The target was a dTDP-4-dehydrorhamnose 3,5-epimerase family protein from Actinomycetota. Its binding site comprised a short stretch of strand and a neighbouring loop rich in aspartate and alanine. Every structure and binding outcome described here was computed rather than measured.

Target sequence: MAGVYVVEPEIHGDQRGLFIETYRREWIPGAREMIQSNRANRQAGALVGLHYHLHQSDYWYVPFGRATAVLHDLREGGPTDGATLSIELNGDDHRGLYIPPGVAHGFAAATDMVITYLVDGYYNPADELGVAWDDPDIAADWGVDDPVLSDRDRANPRRADLPANRRPYWPMRT

Starting nanobody (VHH), numbered sequentially along the chain: EVQLVESGGGVVQPGGSLRLSCVASRITVSTNTMAWYRQTPGNQRDWLATIFPSGKLKYADSVKGRFTVSRDNAKNTVYLQMNSLRPEDTALYYCRDVTLGYWGQGTLVTVSS

The two are predicted to dock like this:
């Protein structure tokens, strides 16, 4: 998926445990500075998404537990327009996930888990957008039955029903 | 280059059956989410059925009980078995690789008496 990066960090171990650099800006071509860090704890069966931003990138890391991350490319006219990918994020392989603007993203907790994420923009409610987690045109495979979602995430529109002023286009503004 | 080639379309009487095939190249159907759609002139493509890598199936309500999606991994092929066909099933039928965002060219199904 164009502009999405999976980071496989080097794990350094000794008798006290392990050390991992989970993120360096230089690993991601063209990345803006990450200016806010967030943490969420989720119980198994929780589903968050699908969310997208017109002006924000995310970097996701799961230090504990397992989650299925789902990405869908909303960027109309792009090389990967309409593609849907899933990737497991977990506290054993420590992979990170960089998500550019215009890529819809969510996760489902396969176990009790912790996710941390970096963002390159402060909270902007006008740029906290959503698309339906169960849209058949996205065909997300969350790997959980009977997920638990927020009222907001249950109410997101299908991709075909997104308002014109909320539709990402390729290429995205830098 | 990824290609999805549909076949098996044709003319059939109401109540008849057809099996559509989608042969894939440069992708593996068993590891990707595959779907069938149809389109009538002047309308958006309608989703019909999805087969996930796990083998889980989903169907649109309009075709449940009449259509069955399946795959043959050895032939790298996805099928749509269509039974009890009706005139409103007349459309251009598309195969889609949802994981990578590719569409086939379509195969025409005409149901007429």
């Amino acid at each position: 998926m164009a502009g999405v990066y999976v980071v496989e960090p080097e794990i350094h171990g000794d008798q006290r445990g392990l050390f991992i650099e989970t993120y360096r800006r230089e690993w991601i071509p063209g990345a803006r500075e990450m200016i806010q860090s967030n943490r969420a704890n989720r119980q198994a069966g929780a589903l968050v998404g699908l969310h997208y931003h017109l002006h924000q990138s995310d970097y996701w890391y799961v230090p504990f537990g397992r989650a299925t991350a789902v990405l869908h490319d909303l960027r109309e006219g792009g090389p990967t327009d309409g593609a849907t990918l899933s990737i497991e994020l977990n506290g054993d392989d420590h992979r990170g996930l960089y998500i550019p603007p215009g890529v819809a993203h969510g996760f489902a907790a396969a176990t009790d888990m912790v996710i941390t994420y970096l963002v390159d923009g402060y909270y902007n409610p006008a740029d906290e957008l959503g698309v339906a987690w169960d849209d058949p045109d996205i065909a997300a495979d969350w790997g959980v039955d009977d997920p638990v979602l927020s009222d907001r995430d249950r109410a997101n529109p299908r991709r075909a029903d997104l308002p014109a002023n909320r539709r990402p286009y390729w290429p995205m503004r830098t | 280059e990824v290609q999805l080639v549909e076949s098996g379309g044709g003319v059939v009487q109401p109540g008849g059956s057809l099996r559509l095939s989608c042969v894939a190249s440069r992708i593996t159907v068993s590891t990707n989410t595959m779907a069938w759609y149809r389109q009538t002139p002047g309308n958006q493509r309608d989703w019909l059925a999805t087969i996930f890598p796990s083998g889980k199936l989903k169907y649109a309500d309009s075709v449940k009980g009449r259509f069955t999606v399946s795959r043959d991994n050895a032939k790298n092929t996805v099928y749509l078995q269509m039974n009890s066909l009706r005139p409103e099933d007349t459309a251009l039928y598309y195969c889609r690789d949802v994981t990578l965002g590719y569409w086939g060219q379509g195969t025409l199904v005409t149901v007429s008496s």

In the starting model, the nanobody's CDR3 paired with the target strand, Val98 and Thr99 forming main-chain hydrogen bonds with target Thr84. Binder Arg96 hydrogen-bonded to the backbone of target Gly82 and Asp137. Along the target loop, framework Trp47 rested on Pro136, framework Tyr37 hydrogen-bonded to Asp137, and CDR2 Phe52 covered Ala139 and Asp141. This design was the first reference, the running best against which each variant was compared.

The first mutation, K56R, replaced a CDR2 lysine that had no consistent target contact. It made predicted binding weaker. Arg56 formed salt bridges with target Asp141 and Asp145 and lay against Gly143, but the nanobody shifted. Binder Ser54 and Arg96 gained polar contacts with target aspartates, while Arg96 and Val98 lost their hydrogen bonds to the target backbone. The new charge pairs may have pulled CDR3 out of position.

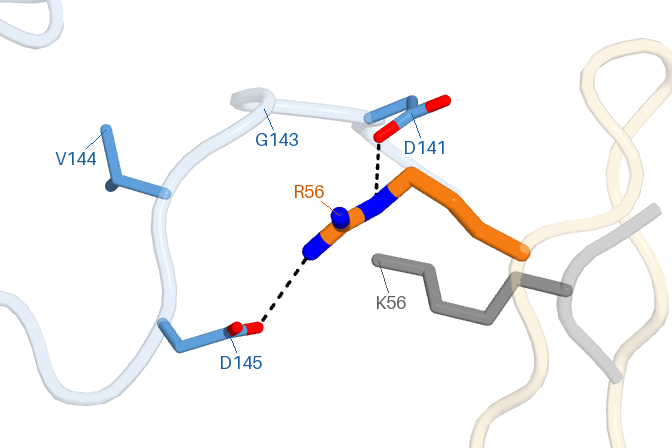
K56R near target Asp141, Gly143 and Asp145, with the old side chain in gray, the new one in orange and target residues in blue. Dashes in these pictures mark polar contacts in a single prediction; the text goes by what most predictions agree on, which may be fewer bonds.

The next variant combined T33L in CDR1 with L100W in CDR3, where the original residues only grazed target Ala139 and Ala83, respectively. The prediction was greatly reduced binding. No reliable pose emerged. Either larger side chain might have crowded the interface, but their effects could not be separated.

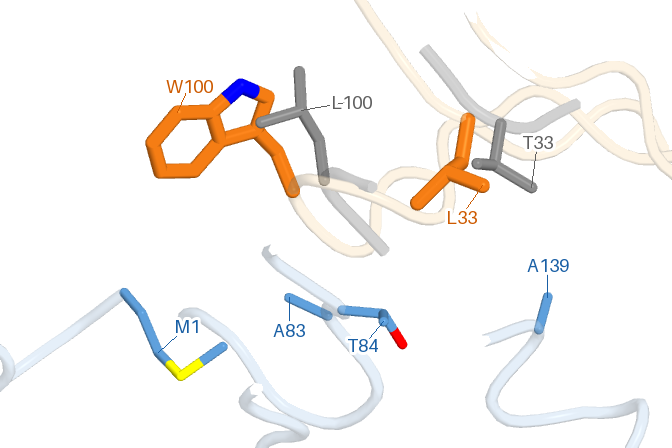
T33L and L100W with target Met1, Ala83, Thr84 and Ala139.

K56R was then paired with T99E, altering both the unengaged lysine and the CDR3 threonine whose backbone bonded to target Thr84. Together they sharply lowered predicted affinity. The nanobody could not be placed with confidence. Glutamate may suit this acidic site poorly, although T99E was never tested alone.

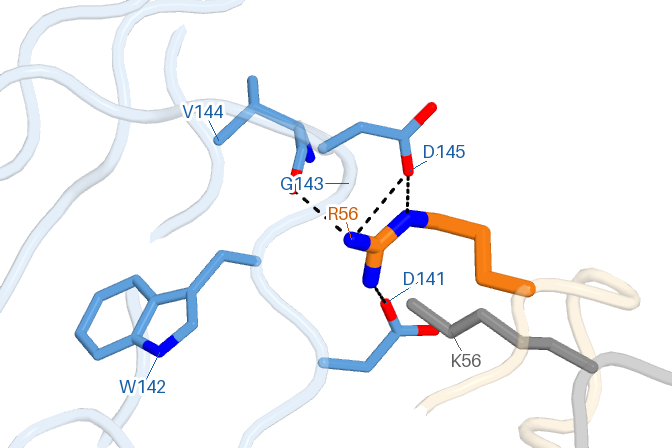
K56R beside the target segment from Asp141 to Asp145.

V98N changed the CDR3 valine that paired with target Thr84 and leaned on Ala139. The computed result was much weaker binding. The complex had no dependable geometry, possibly because a polar amide was a poor substitute for a hydrophobic group against the alanine methyl.

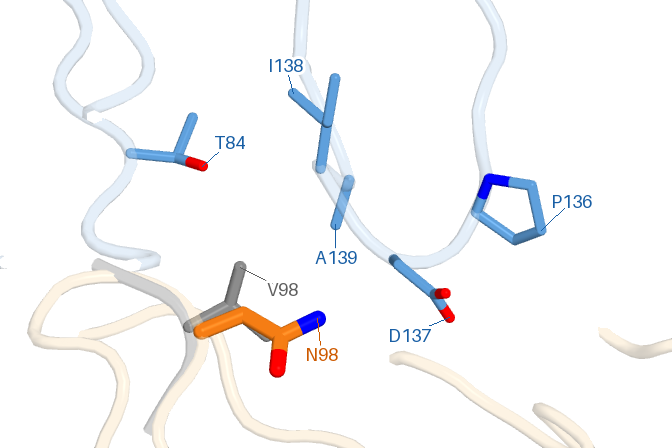
V98N with target Thr84 and Pro136 through Ala139.

P53T in CDR2 was introduced with G101A in CDR3. The proline had brushed target Asp141, and the glycine had brushed Asp81, Gly82 and Ala83. For this variant, predicted binding improved, and it became the reference. Thr53 made no lasting contact, whereas Ala101 settled against target Gly82 and Ala83. The added methyl was the likelier contributor, though this comparison alone could not establish that.

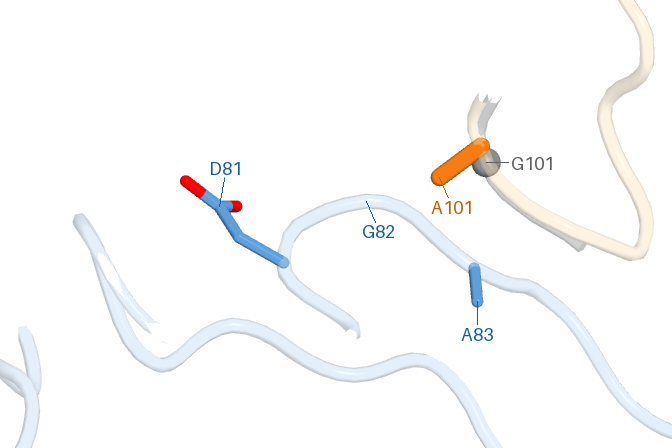
G101A beside target Asp81, Gly82 and Ala83.

A101G removed that methyl from its place against target Gly82 and Ala83 while keeping binder Thr53. It made modelled binding far weaker. Gly101 again only skimmed the target, and a main-chain bond regained between binder Thr99 and target Thr84 did not compensate. This reversal isolated the value of Ala101, which probably supplied close packing, a less flexible backbone, or both.

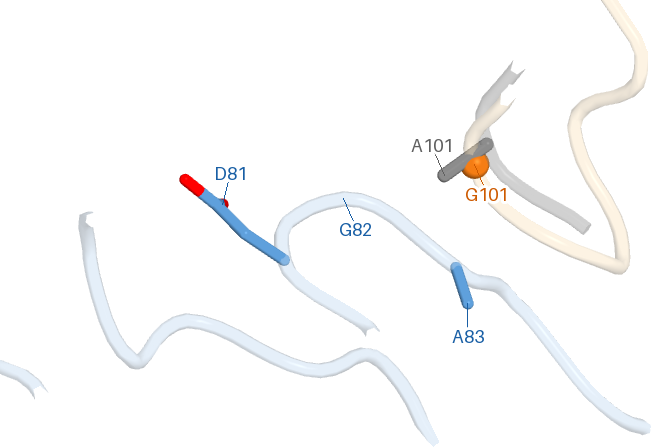
A101G beside target Asp81, Gly82 and Ala83.

S54F replaced a CDR2 serine in marginal contact with target Asp141. It was predicted to reduce binding severely. No trustworthy pose was obtained, but a bulky, nonpolar ring was plausibly a poor neighbour for the carboxylate.

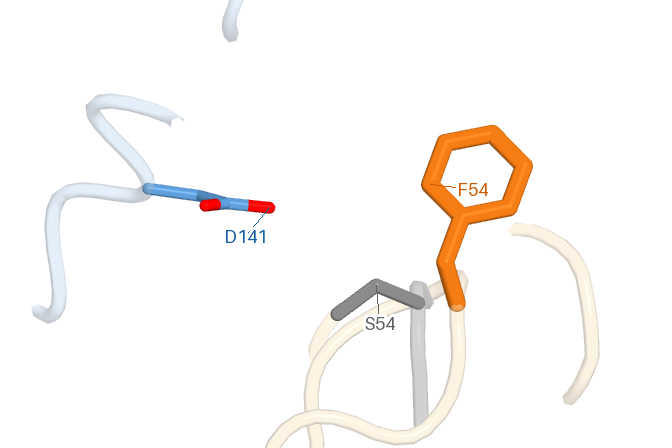
S54F near target Asp141.

Another variant carried F52R and L100M. Binder Phe52 had covered target Ala139 and Asp141, while Leu100 had scarcely reached Ala83. The pair lowered computed affinity by a wide margin and left the binding mode uncertain. Loss of the aromatic surface was a possible cause, although neither mutation was isolated.

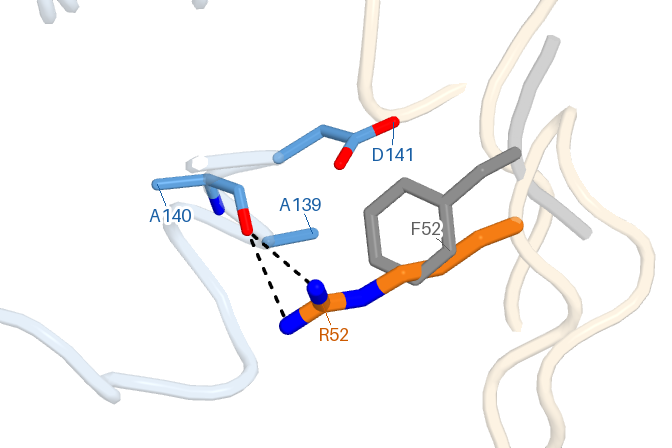
F52R with target Ala139, Ala140 and Asp141.

L100I exchanged the same CDR3 leucine, at the fringe of target Ala83, for its isomer. The calculation gave tighter binding, and the mutation joined P53T and G101A in the reference. Ile100 touched Ala83 just as lightly, so the contacts did not explain the gain. A β-branched residue may have favored the extended backbone needed for strand pairing.

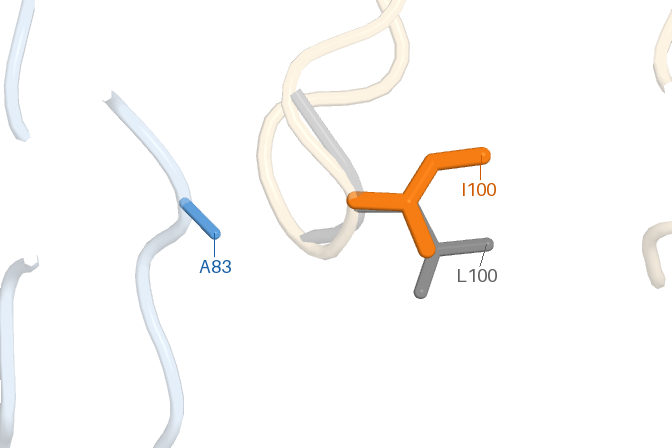
L100I near target Ala83.

V98R put a long, charged side chain in place of the valine that bonded to target Thr84 and rested on Ala139. For this variant, predicted binding deteriorated greatly. No pose could be assigned confidently. As with asparagine, the result suggested that this position needed a nonpolar group despite the nearby target aspartates.

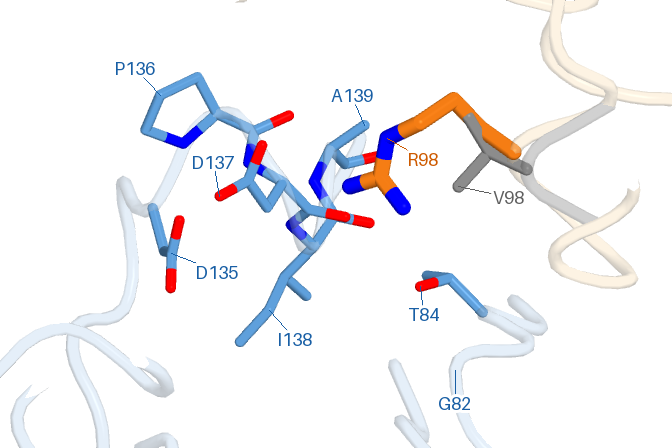
V98R laid onto the earlier design's pose, with target Gly82, Thr84 and Asp135 through Ala139.

V98M substituted a flexible thioether side chain for the same valine between target Thr84 and Ala139. It made predicted binding stronger and was carried into the reference. Met98 kept the valine's contacts and also packed against target Asp137. Binder Thr99 recovered its main-chain bond to Thr84, while Arg96 lost its bonds to the backbone of target Gly82 and Asp137. Methionine probably filled the space between strand and loop more fully without burying a strongly polar group.

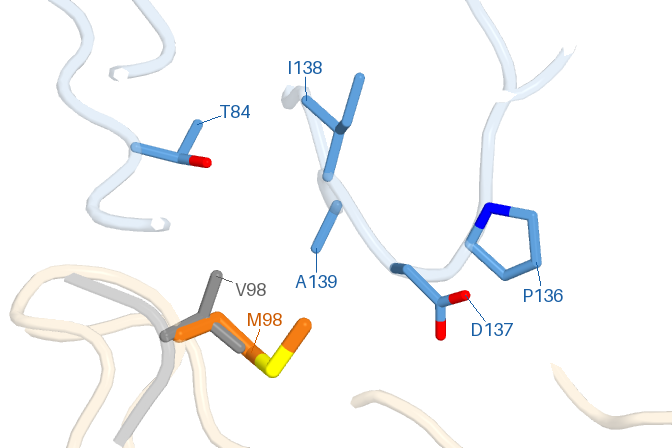
V98M with target Thr84 and Pro136 through Ala139.

T99I altered the adjacent CDR3 threonine, which engaged target Thr84 through its backbone. The prediction was strongly reduced binding. Ile99 retained that bond, and binder Arg96 regained one to the backbone of target Asp137, so the contacts offered no clear explanation. Threonine's small size or hydroxyl may have mattered.

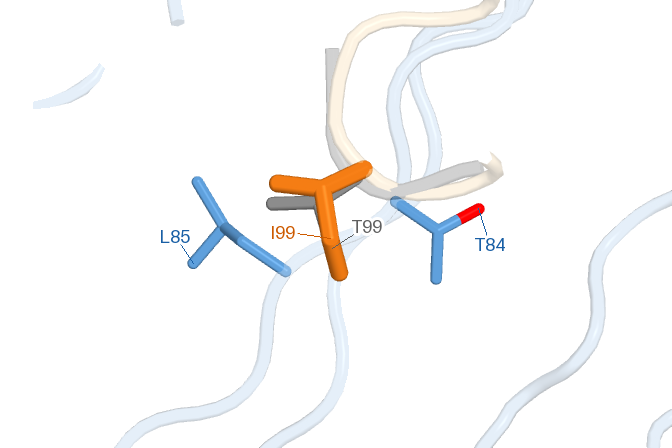
T99I beside target Thr84 and Leu85.

S54D changed the CDR2 serine that lay just within reach of target Asp141. It lowered modelled affinity. Asp54 placed its negative charge close to that of Asp141, making repulsion the likely cause.

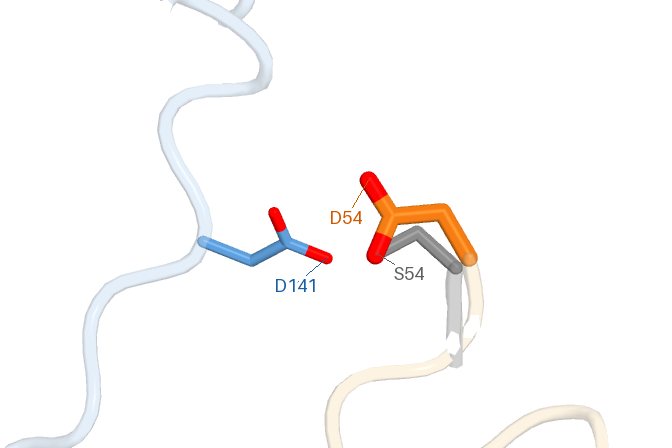
S54D near target Asp141.

F52N replaced the CDR2 ring that, in the current reference, spanned target Ala139, Ala140 and Asp141. Computed binding was much weaker. The nanobody moved, Asn52 hydrogen-bonded to target Glu10, and binder Met98 lost its pairing with target Thr84. The ring's broad contact with the loop therefore appeared to help hold the whole binder in place.

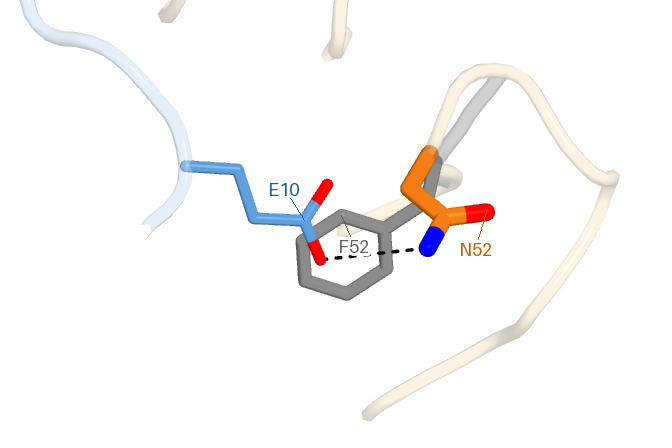
F52N near target Glu10, with the old binder laid onto the new pose.

A101T enlarged the CDR3 alanine that now sat against target Gly82. For this variant, binding was expected to deteriorate substantially. Thr101 still met Gly82, but binder Thr99 lost its main-chain bond to target Thr84. Taken with the glycine variant, this suggested a space that suited a methyl group but not a branched side chain.

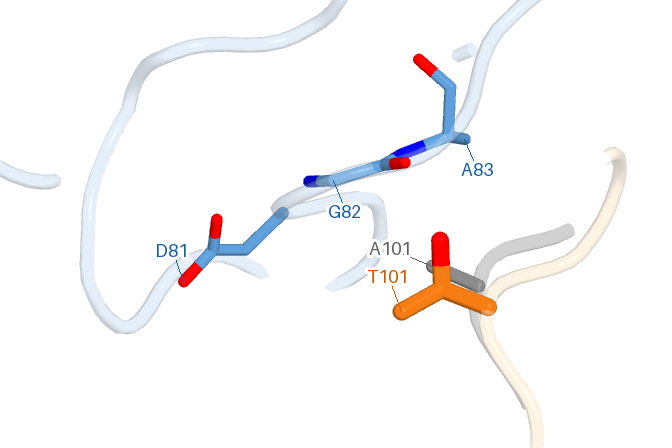
A101T beside target Asp81, Gly82 and Ala83.

The best design overall carried P53T, V98M, L100I and G101A. It was predicted to bind far better than the starting nanobody, with a confidently modelled interface.

Final sequence: EVQLVESGGGVVQPGGSLRLSCVASRITVSTNTMAWYRQTPGNQRDWLATIFTSGKLKYADSVKGRFTVSRDNAKNTVYLQMNSLRPEDTALYYCRDMTIAYWGQGTLVTVSS

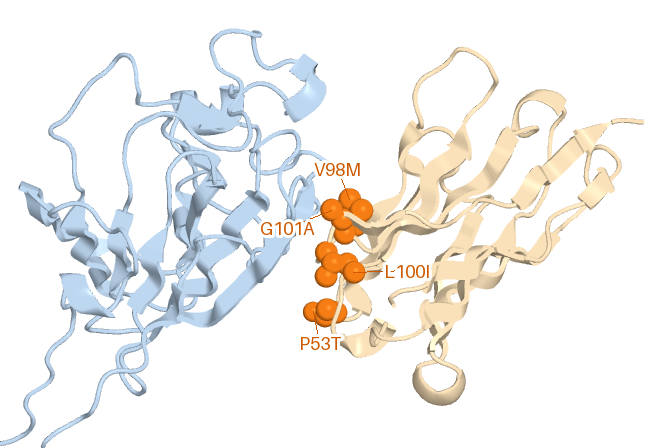
The final complex, with the target in pale blue, the binder in pale orange and side chains that differ from the start as orange spheres.

Overall, the predictions favored a binder that paired its backbone with target Thr84 through positions 98 and 99 while covering the target loop from Pro136 to Asp141. In CDR3, they preferred a long, nonpolar methionine at 98, threonine at 99, isoleucine over leucine at 100, and alanine at 101 against target Gly82. On the loop, they favored keeping the binder's aromatic Phe52. Framework Tyr37 and Trp47 also remained in contact with target Asp137 and Pro136, although neither was varied.

The predictions disfavored polar or charged residues at binder positions 52 and 98, a bulky or acidic residue at 54, isoleucine at 99, and glycine or threonine at 101. Although the site was acidic, no variant that added an arginine improved predicted binding, so the models supported close, well-sized packing over added charge.